# Nanobody against nuclear transport factor 2: swaps at the binding site

The landmark of this site is a tryptophan in one of the target's strands, with both greasy and charged residues around it. It belongs to nuclear transport factor 2 from Dictyostelium, a relative of the protein that carries Ran into the nucleus. The binder is a nanobody of 113 residues, and both chains are numbered sequentially.

Target sequence: MQSVDPQVVGVGKQFVEHYYGIFDSNRAGLTQIYQQQTTLTWEGKFLSGADAIVKHIVELPFQQTNRKINSIDCQQTYQPGIMITVTGTLIIDGEAKNQLKFVQVFNLASNNGSFLLINDFFRLVLD

Starting nanobody: DVQLQASGGGSVQAGGSLRLSCVASQNLSEFFSLGWYRQVPGSQRERVALILARYIFYAGSVEGRFTISRDNAKNSIYLQMNNLKPEDSAVYYCRADGDDVYWGQGTQVTVSS

The structures and binding changes below are a computational model's predictions; none was observed in an experiment.

The landmark is the target's W42. In the starting model, the binder's F32 packed on it and on the target's H56 and L60. Nearby, the binder's R47 paired with the target's D93, and its L50 and R95 lay against P61. Further along, the binder's L52, Y55 and F57 covered a greasy stretch of the target that included I92, L100, L124 and L126. At the other edge, the binder's D100 formed a salt bridge with the target's K55, close to the like-charged E59.

## D to E at position 97, V to E at position 101

Both swaps were in CDR3. D97 only brushed the target's E59 and P61, while V101 packed on E59. With this pair, the binder was expected to bind far less tightly, so the starting nanobody remained the working design. The model gave no trustworthy placement for either new side chain. A likely problem was E101, which brought negative charge to a spot beside the target's own E59, but the pair was not separated.

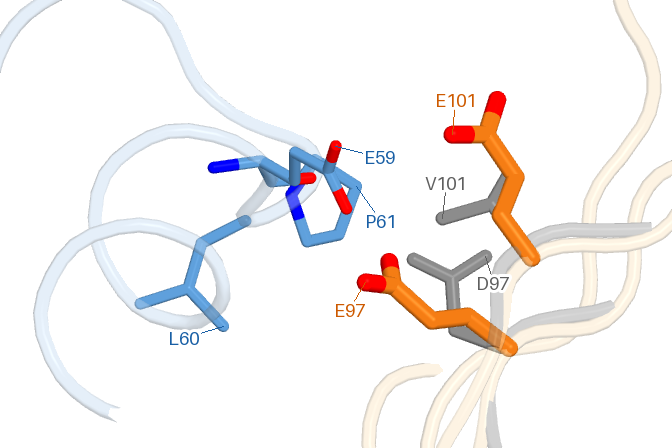
D to E at position 97 and V to E at position 101, laid onto the earlier design's pose, with the old side chains gray, the new ones orange and the target's E59, L60 and P61 blue. Only one of the repeated predictions is pictured each time, with dashes for its possible hydrogen bonds; the discussion ignores those that don't recur across predictions.

## Y to R at position 55, D to F at position 97

In CDR2, Y55 packed on the target's L100 and L126 and hydrogen-bonded to the backbone of K101 and V125. D97 sat loosely by E59 and P61. Given both swaps, the model expected diminished binding, and the working design was kept. Neither new side chain was placed with confidence. F97 put a large greasy ring where a small charged group had been, which may have suited the spot poorly, though R55 could equally have been to blame.

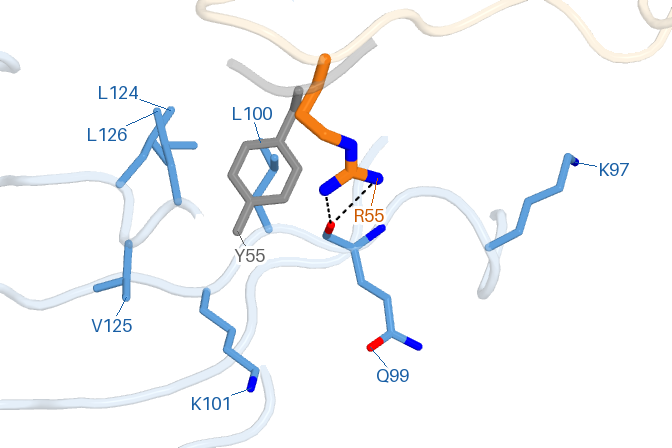
Y to R at position 55, with the target's K97, Q99, L100, K101, L124, V125 and L126.

## L to M at position 52

L52, in CDR2, packed on the target's F62 and L124. This mutant carried a single swap, one greasy side chain for another of similar size. In simulations of the complex, it was predicted to bind less favorably than the working design, which therefore stood. The new contacts could not be read reliably. Methionine is unbranched and more flexible, so it may have filled the greasy spot less well than leucine.

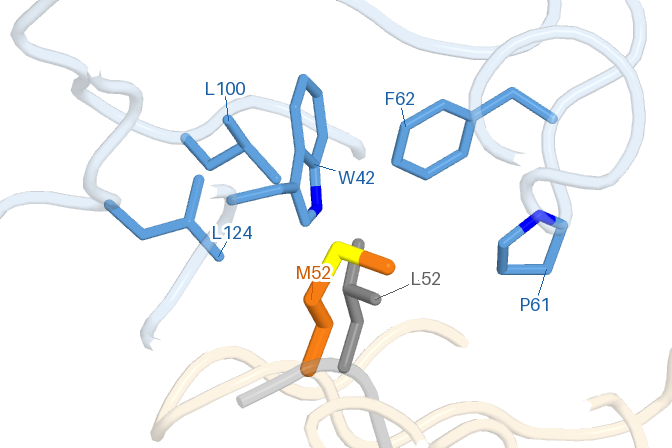
L to M at position 52, with the target's W42, P61, F62, L100 and L124.

## F to A at position 57, D to Y at position 99, V to K at position 101

F57, in CDR2, packed on the target's I92, N98 and L100. In CDR3, D99 lay near K45 and V101 packed on E59. Scored the triple mutant; the predicted verdict was strongly detrimental, and the working design did not change. No dependable pose came with it. Alanine is probably too small to cover the greasy surface that F57 had covered, but the other two swaps may have mattered as much.

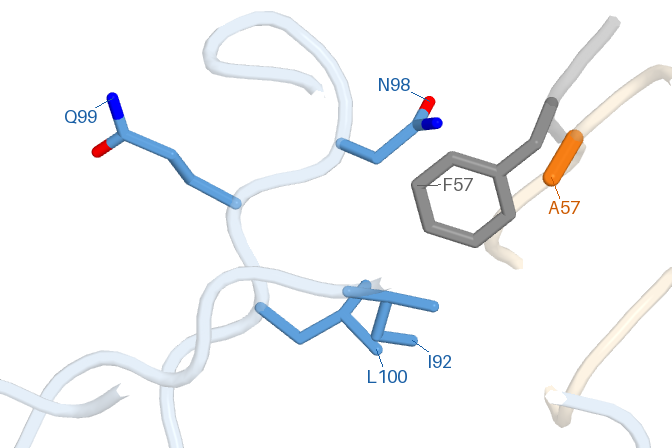
F to A at position 57, with the target's I92, N98, Q99 and L100.

## E to R at position 30, D to E at position 97

E30, in CDR1, had no steady contact with the target, and D97 was still only grazing E59 and P61. Incorporating both swaps was predicted to reduce affinity by a large margin, so neither was carried forward. The new positions were again uncertain. E97 kept the negative charge near the target's E59 and added length, a plausible source of strain, but the contacts did not rule out R30 as the cause.

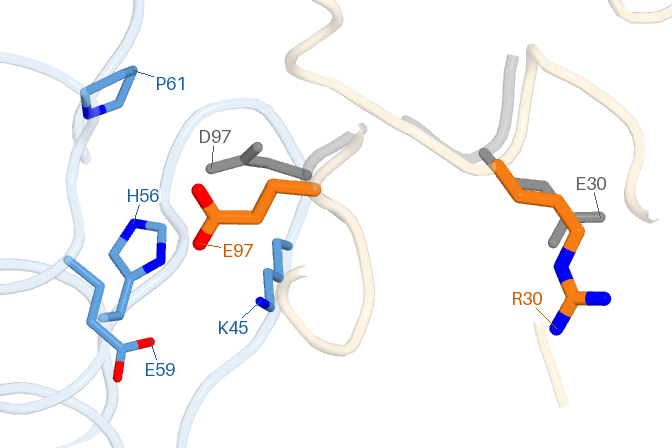
D to E at position 97 and E to R at position 30, with the target's K45, H56, E59 and P61.

## F to W at position 32, Y to R at position 55

F32, in CDR1, packed on the target's W42, H56 and L60. Y55 still had its packing on L100 and L126 and its hydrogen bonds to the backbone of K101 and V125. With both swaps, the binder was expected to bind more tightly, and this mutant became the working design. W32 kept all of F32's contacts and added E43 and P61. R55 gave up the old hydrogen bonds for one to the backbone of Q99, still packed on L100, and formed a salt bridge with D127. The larger aromatic face of W32 probably helped, but the model did not show how much was owed to R55.

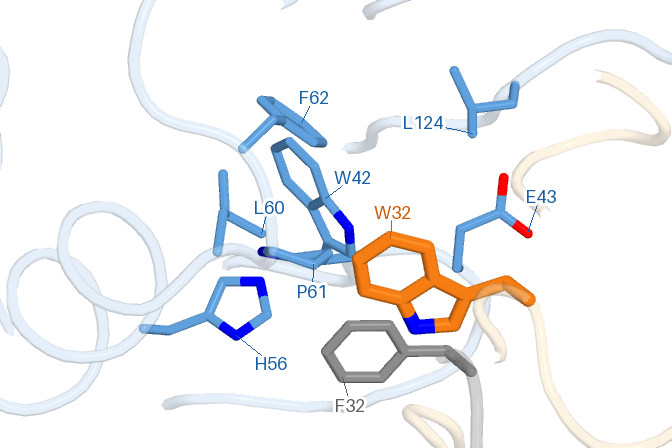
F to W at position 32, with the target's W42, E43, H56, L60, P61, F62 and L124.

## S to A at position 33

S33, next to W32 in CDR1, only just reached the target's P61. Given this lone swap, the model expected improved binding, and A33 joined the working design. The contact with P61 was as light as before, so the contacts explained little. One possible reason is that alanine removed a polar hydroxyl beside a greasy proline.

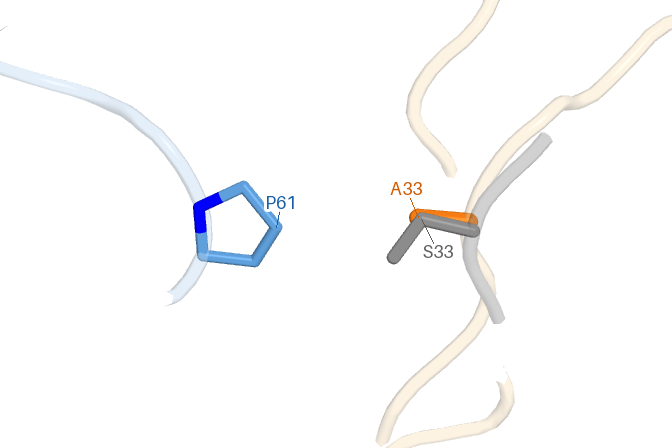
S to A at position 33, with the target's P61.

## A to T at position 33, F to W at position 57, Y to L at position 58

A33 sat lightly by the target's P61. F57 now packed on E95 as well as I92, N98 and L100, and its neighbor Y58 came close to E95. In simulations of the complex, the triple mutant was predicted to bind far less favorably than the working design, which was retained. Its pose was too uncertain to interpret. W57 may have been too bulky for its place, and T33 brought back a hydroxyl near P61, but the three effects could not be told apart.

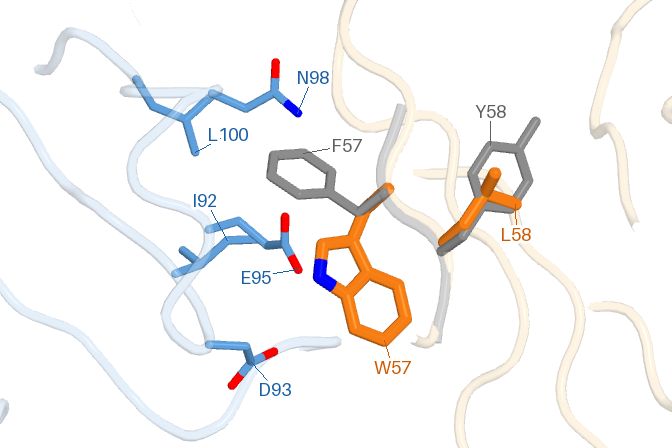
F to W at position 57 and Y to L at position 58, laid onto the earlier design's pose, with the target's I92, D93, E95, N98 and L100.

## L to F at position 52

In the working design, L52 packed on the target's F62, L100 and L124. This single swap put an aromatic ring in place of the leucine. Scored the mutant; the predicted verdict was strongly detrimental, and L52 stayed. The model could not settle on a convincing pose. The position is greasy and so is phenylalanine, so its greater size was the likelier problem.

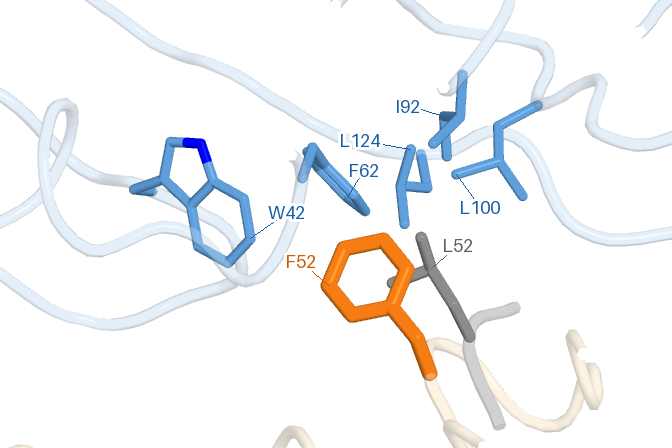
L to F at position 52, with the target's W42, F62, I92, L100 and L124.

## W to M at position 32, D to I at position 97

W32 packed on the target's W42, E43, L60 and P61, and D97 now packed on P61 too. Incorporating both swaps was predicted to reduce affinity greatly, so the working design kept W32 and D97. The new contacts were not resolved. M32 had no aromatic ring to set against the target's W42, which probably cost something, although I97 may have contributed.

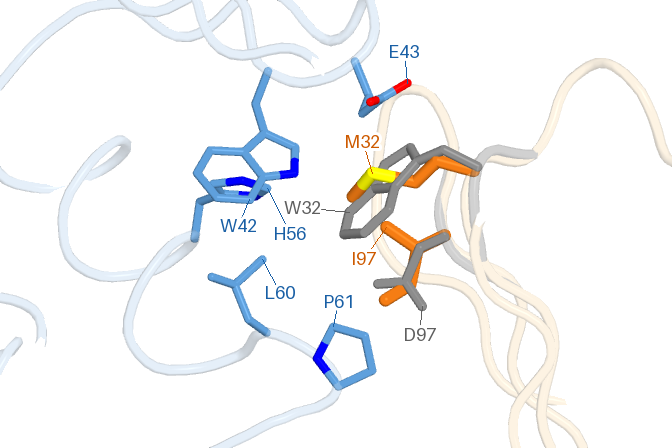
W to M at position 32 and D to I at position 97, laid onto the earlier design's pose, with the target's W42, E43, H56, L60 and P61.

## A to M at position 53, R to T at position 55

Both residues were in CDR2. A53 packed on the target's L124, and R55 packed on L100 and held the salt bridge with D127. With both swaps, the binder was expected to bind far less tightly, and the working design was left alone. No reliable pose was available. T55 is short and uncharged, so it could not have kept the salt bridge, but the larger M53 may also have done harm.

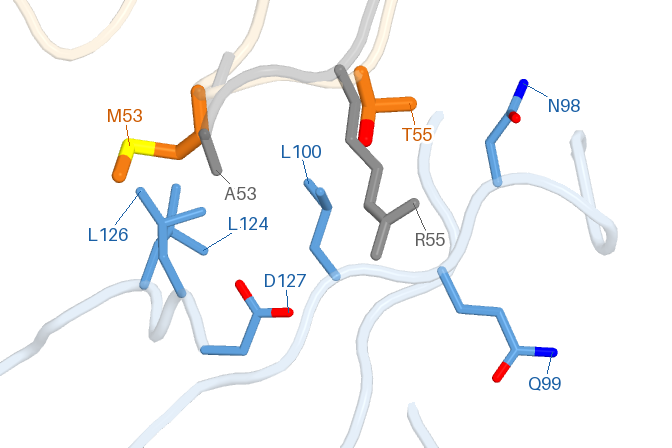
R to T at position 55 and A to M at position 53, with the target's N98, Q99, L100, L124, L126 and D127.

## I to L at position 56, F to L at position 57, D to N at position 97

I56 made a hydrogen bond to the target's N98 through its own backbone. F57 packed on I92, E95, N98 and L100, and D97 on P61. Given the three swaps, the model expected improved binding, and all three entered the working design. L56 had no steady contact, and L57 kept only N98 and L100. N97, however, hydrogen-bonded to the backbone of E59, and the binder's R47 gained a salt bridge with E95. Removing a negative charge near the target's E59 may have helped, but the gain belonged to the trio.

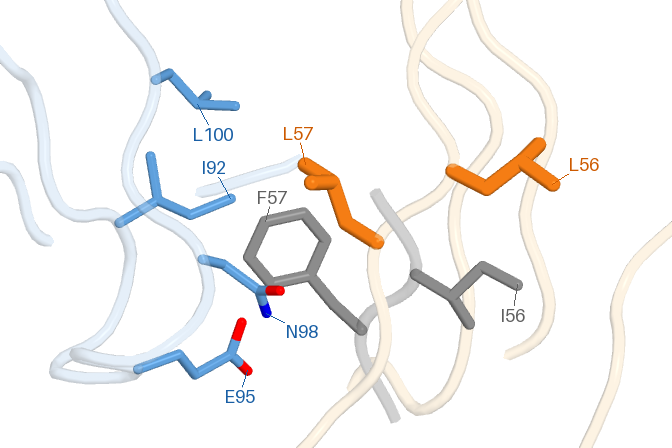
F to L at position 57 and I to L at position 56, with the target's I92, E95, N98 and L100.

## R to Y at position 55, L to F at position 57, N to D at position 97

R55 now packed on the target's L124 and L126, L57 on N98 and L100, and N97 held its hydrogen bond to the backbone of E59. In simulations of the complex, this mutant was predicted to bind far less favorably than the working design, which was not altered. Y55 packed on L100 alone, F57 on I92 and N98, and D97 merely neared P61. R47 also lost its salt bridge with E95. The restored negative charge near E59 may have contributed, alongside the other two swaps.

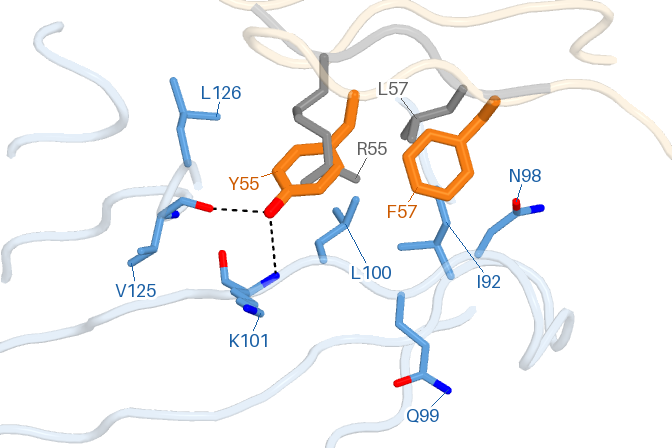
R to Y at position 55 and L to F at position 57, with the target's I92, N98, Q99, L100, K101, V125 and L126.

## W to F at position 32, R to Y at position 55, L to F at position 57

W32 packed on the target's W42, K45, H56, L60 and P61, while R55 lay on L124 and L126 and L57 on N98 and L100. Scored the triple mutant; the predicted verdict was strongly detrimental, and none of the swaps was adopted. The smaller F32 lost K45 and P61. Yet Y55 added L100 and hydrogen bonds to the backbone of K101 and V125, and F57 added I92, so the contacts did not fully explain the result.

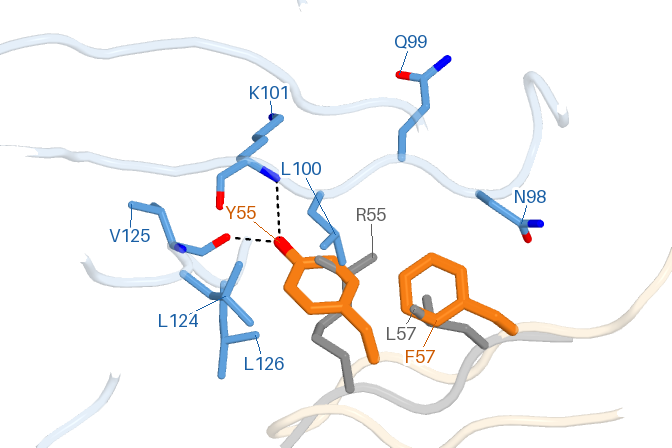
R to Y at position 55 and L to F at position 57, with the target's N98, Q99, L100, K101, L124, V125 and L126.

## A to R at position 59, D to I at position 100

A59, at the end of CDR2, was close to the target's E95 and N98. D100 held the salt bridge with K55, near E59. Incorporating both swaps was predicted to reduce affinity, and the working design kept A59 and D100. I100 only skimmed K55 and E59, and R59 stayed near E95 without a firm contact. An uncharged isoleucine cannot pair with K55, a probable part of the predicted loss.

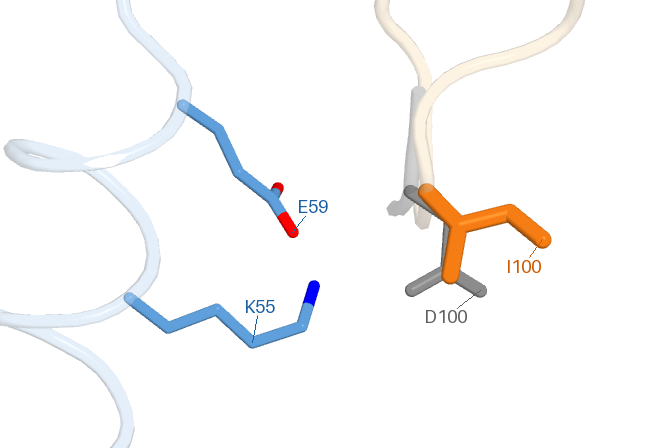
D to I at position 100, with the target's K55 and E59.

## R to K at position 54, V to F at position 101

R54, in CDR2, sat close to the target's like-charged R123, and V101 packed on E59. With both swaps, the binder was expected to bind far less tightly, so the working design held. K54 had no steady contact, and F101 still packed on E59. Elsewhere, R47 lost its salt bridge with E95 and R95 its packing on P61. Phenylalanine's extra bulk may have disturbed the fit, but the contacts did not show which swap was responsible.

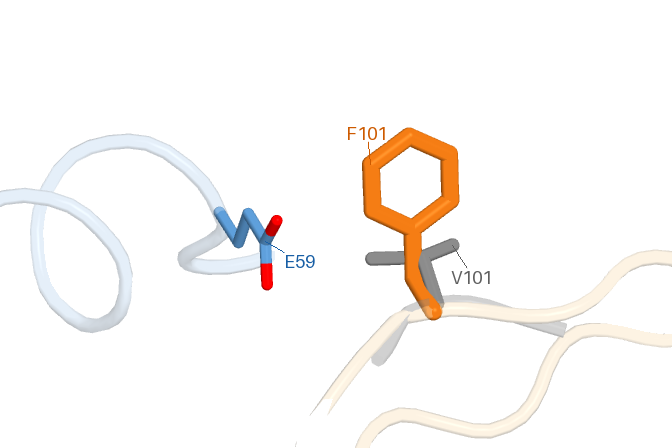
V to F at position 101, with the target's E59.

## L to S at position 52, A to T at position 59, D to S at position 100

L52 now packed on the target's W42, P61 and L124. A59 was near E95 and N98, and D100 kept its salt bridge with K55. Given the three swaps, the model expected strongly diminished binding, and the working design was unchanged. S52 only grazed L100 and L124, T59 stayed near E95, and S100 touched nothing steadily. A small polar serine was probably a poor match for greasy neighbors, and the lost charge at position 100 may have added to the damage.

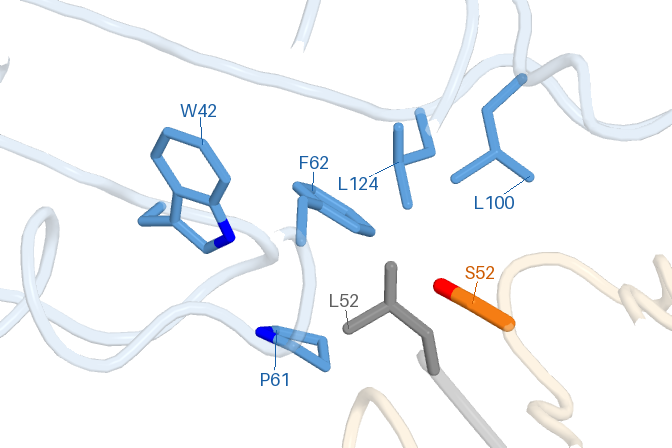
L to S at position 52, with the target's W42, P61, F62, L100 and L124.

## The final design

The last working design was the best of the series, and it was predicted to bind far more tightly than the starting nanobody. It carried W32, A33, R55, L56, L57 and N97.

Final nanobody: DVQLQASGGGSVQAGGSLRLSCVASQNLSEFWALGWYRQVPGSQRERVALILARRLLYAGSVEGRFTISRDNAKNSIYLQMNNLKPEDSAVYYCRANGDDVYWGQGTQVTVSS

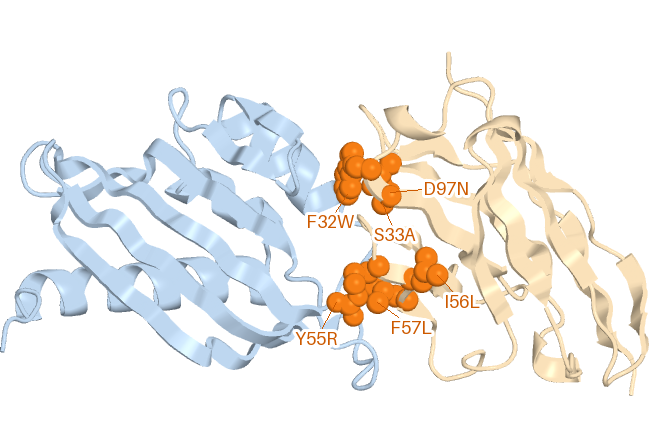
The whole final complex, with the target pale blue, the binder pale orange and the side chains that differ from the start shown as orange spheres.

## What this target wants from a binder

The predictions favored a broad aromatic side chain at position 32, against the target's W42, L60 and P61. W was part of a predicted gain, and M and F both appeared in losing mutants, though never alone. Position 52 gave the clearest lesson: it wanted leucine, since M and F each lost as single swaps and S lost in company. At position 33, small and apolar was favored, with A gaining on its own.

Position 97, near the target's E59, appeared to suit a small, neutral, polar N. It arrived with two other swaps, however, and E, F, I and a return to D were all tested in combinations. Position 57 seemed to favor a mid-sized greasy L over A, W or F, with the same caution. R at position 55 was less certain: it lost beside F97 and gained beside W32, while T and Y lost in mixed company.

Charge mattered at the edges. An acid at position 100 could pair with the target's K55, and both mutants without it were predicted to be weaker. R47, never swapped, paired with the target's D93 and finally E95 as well. V101 was best left alone, as E, K and F all appeared in losing mutants.

For a new binder, the predictions favor keeping the greasy center well filled but not overfilled, matching the target's charged rim with opposite charges, and avoiding extra negative charge beside E59.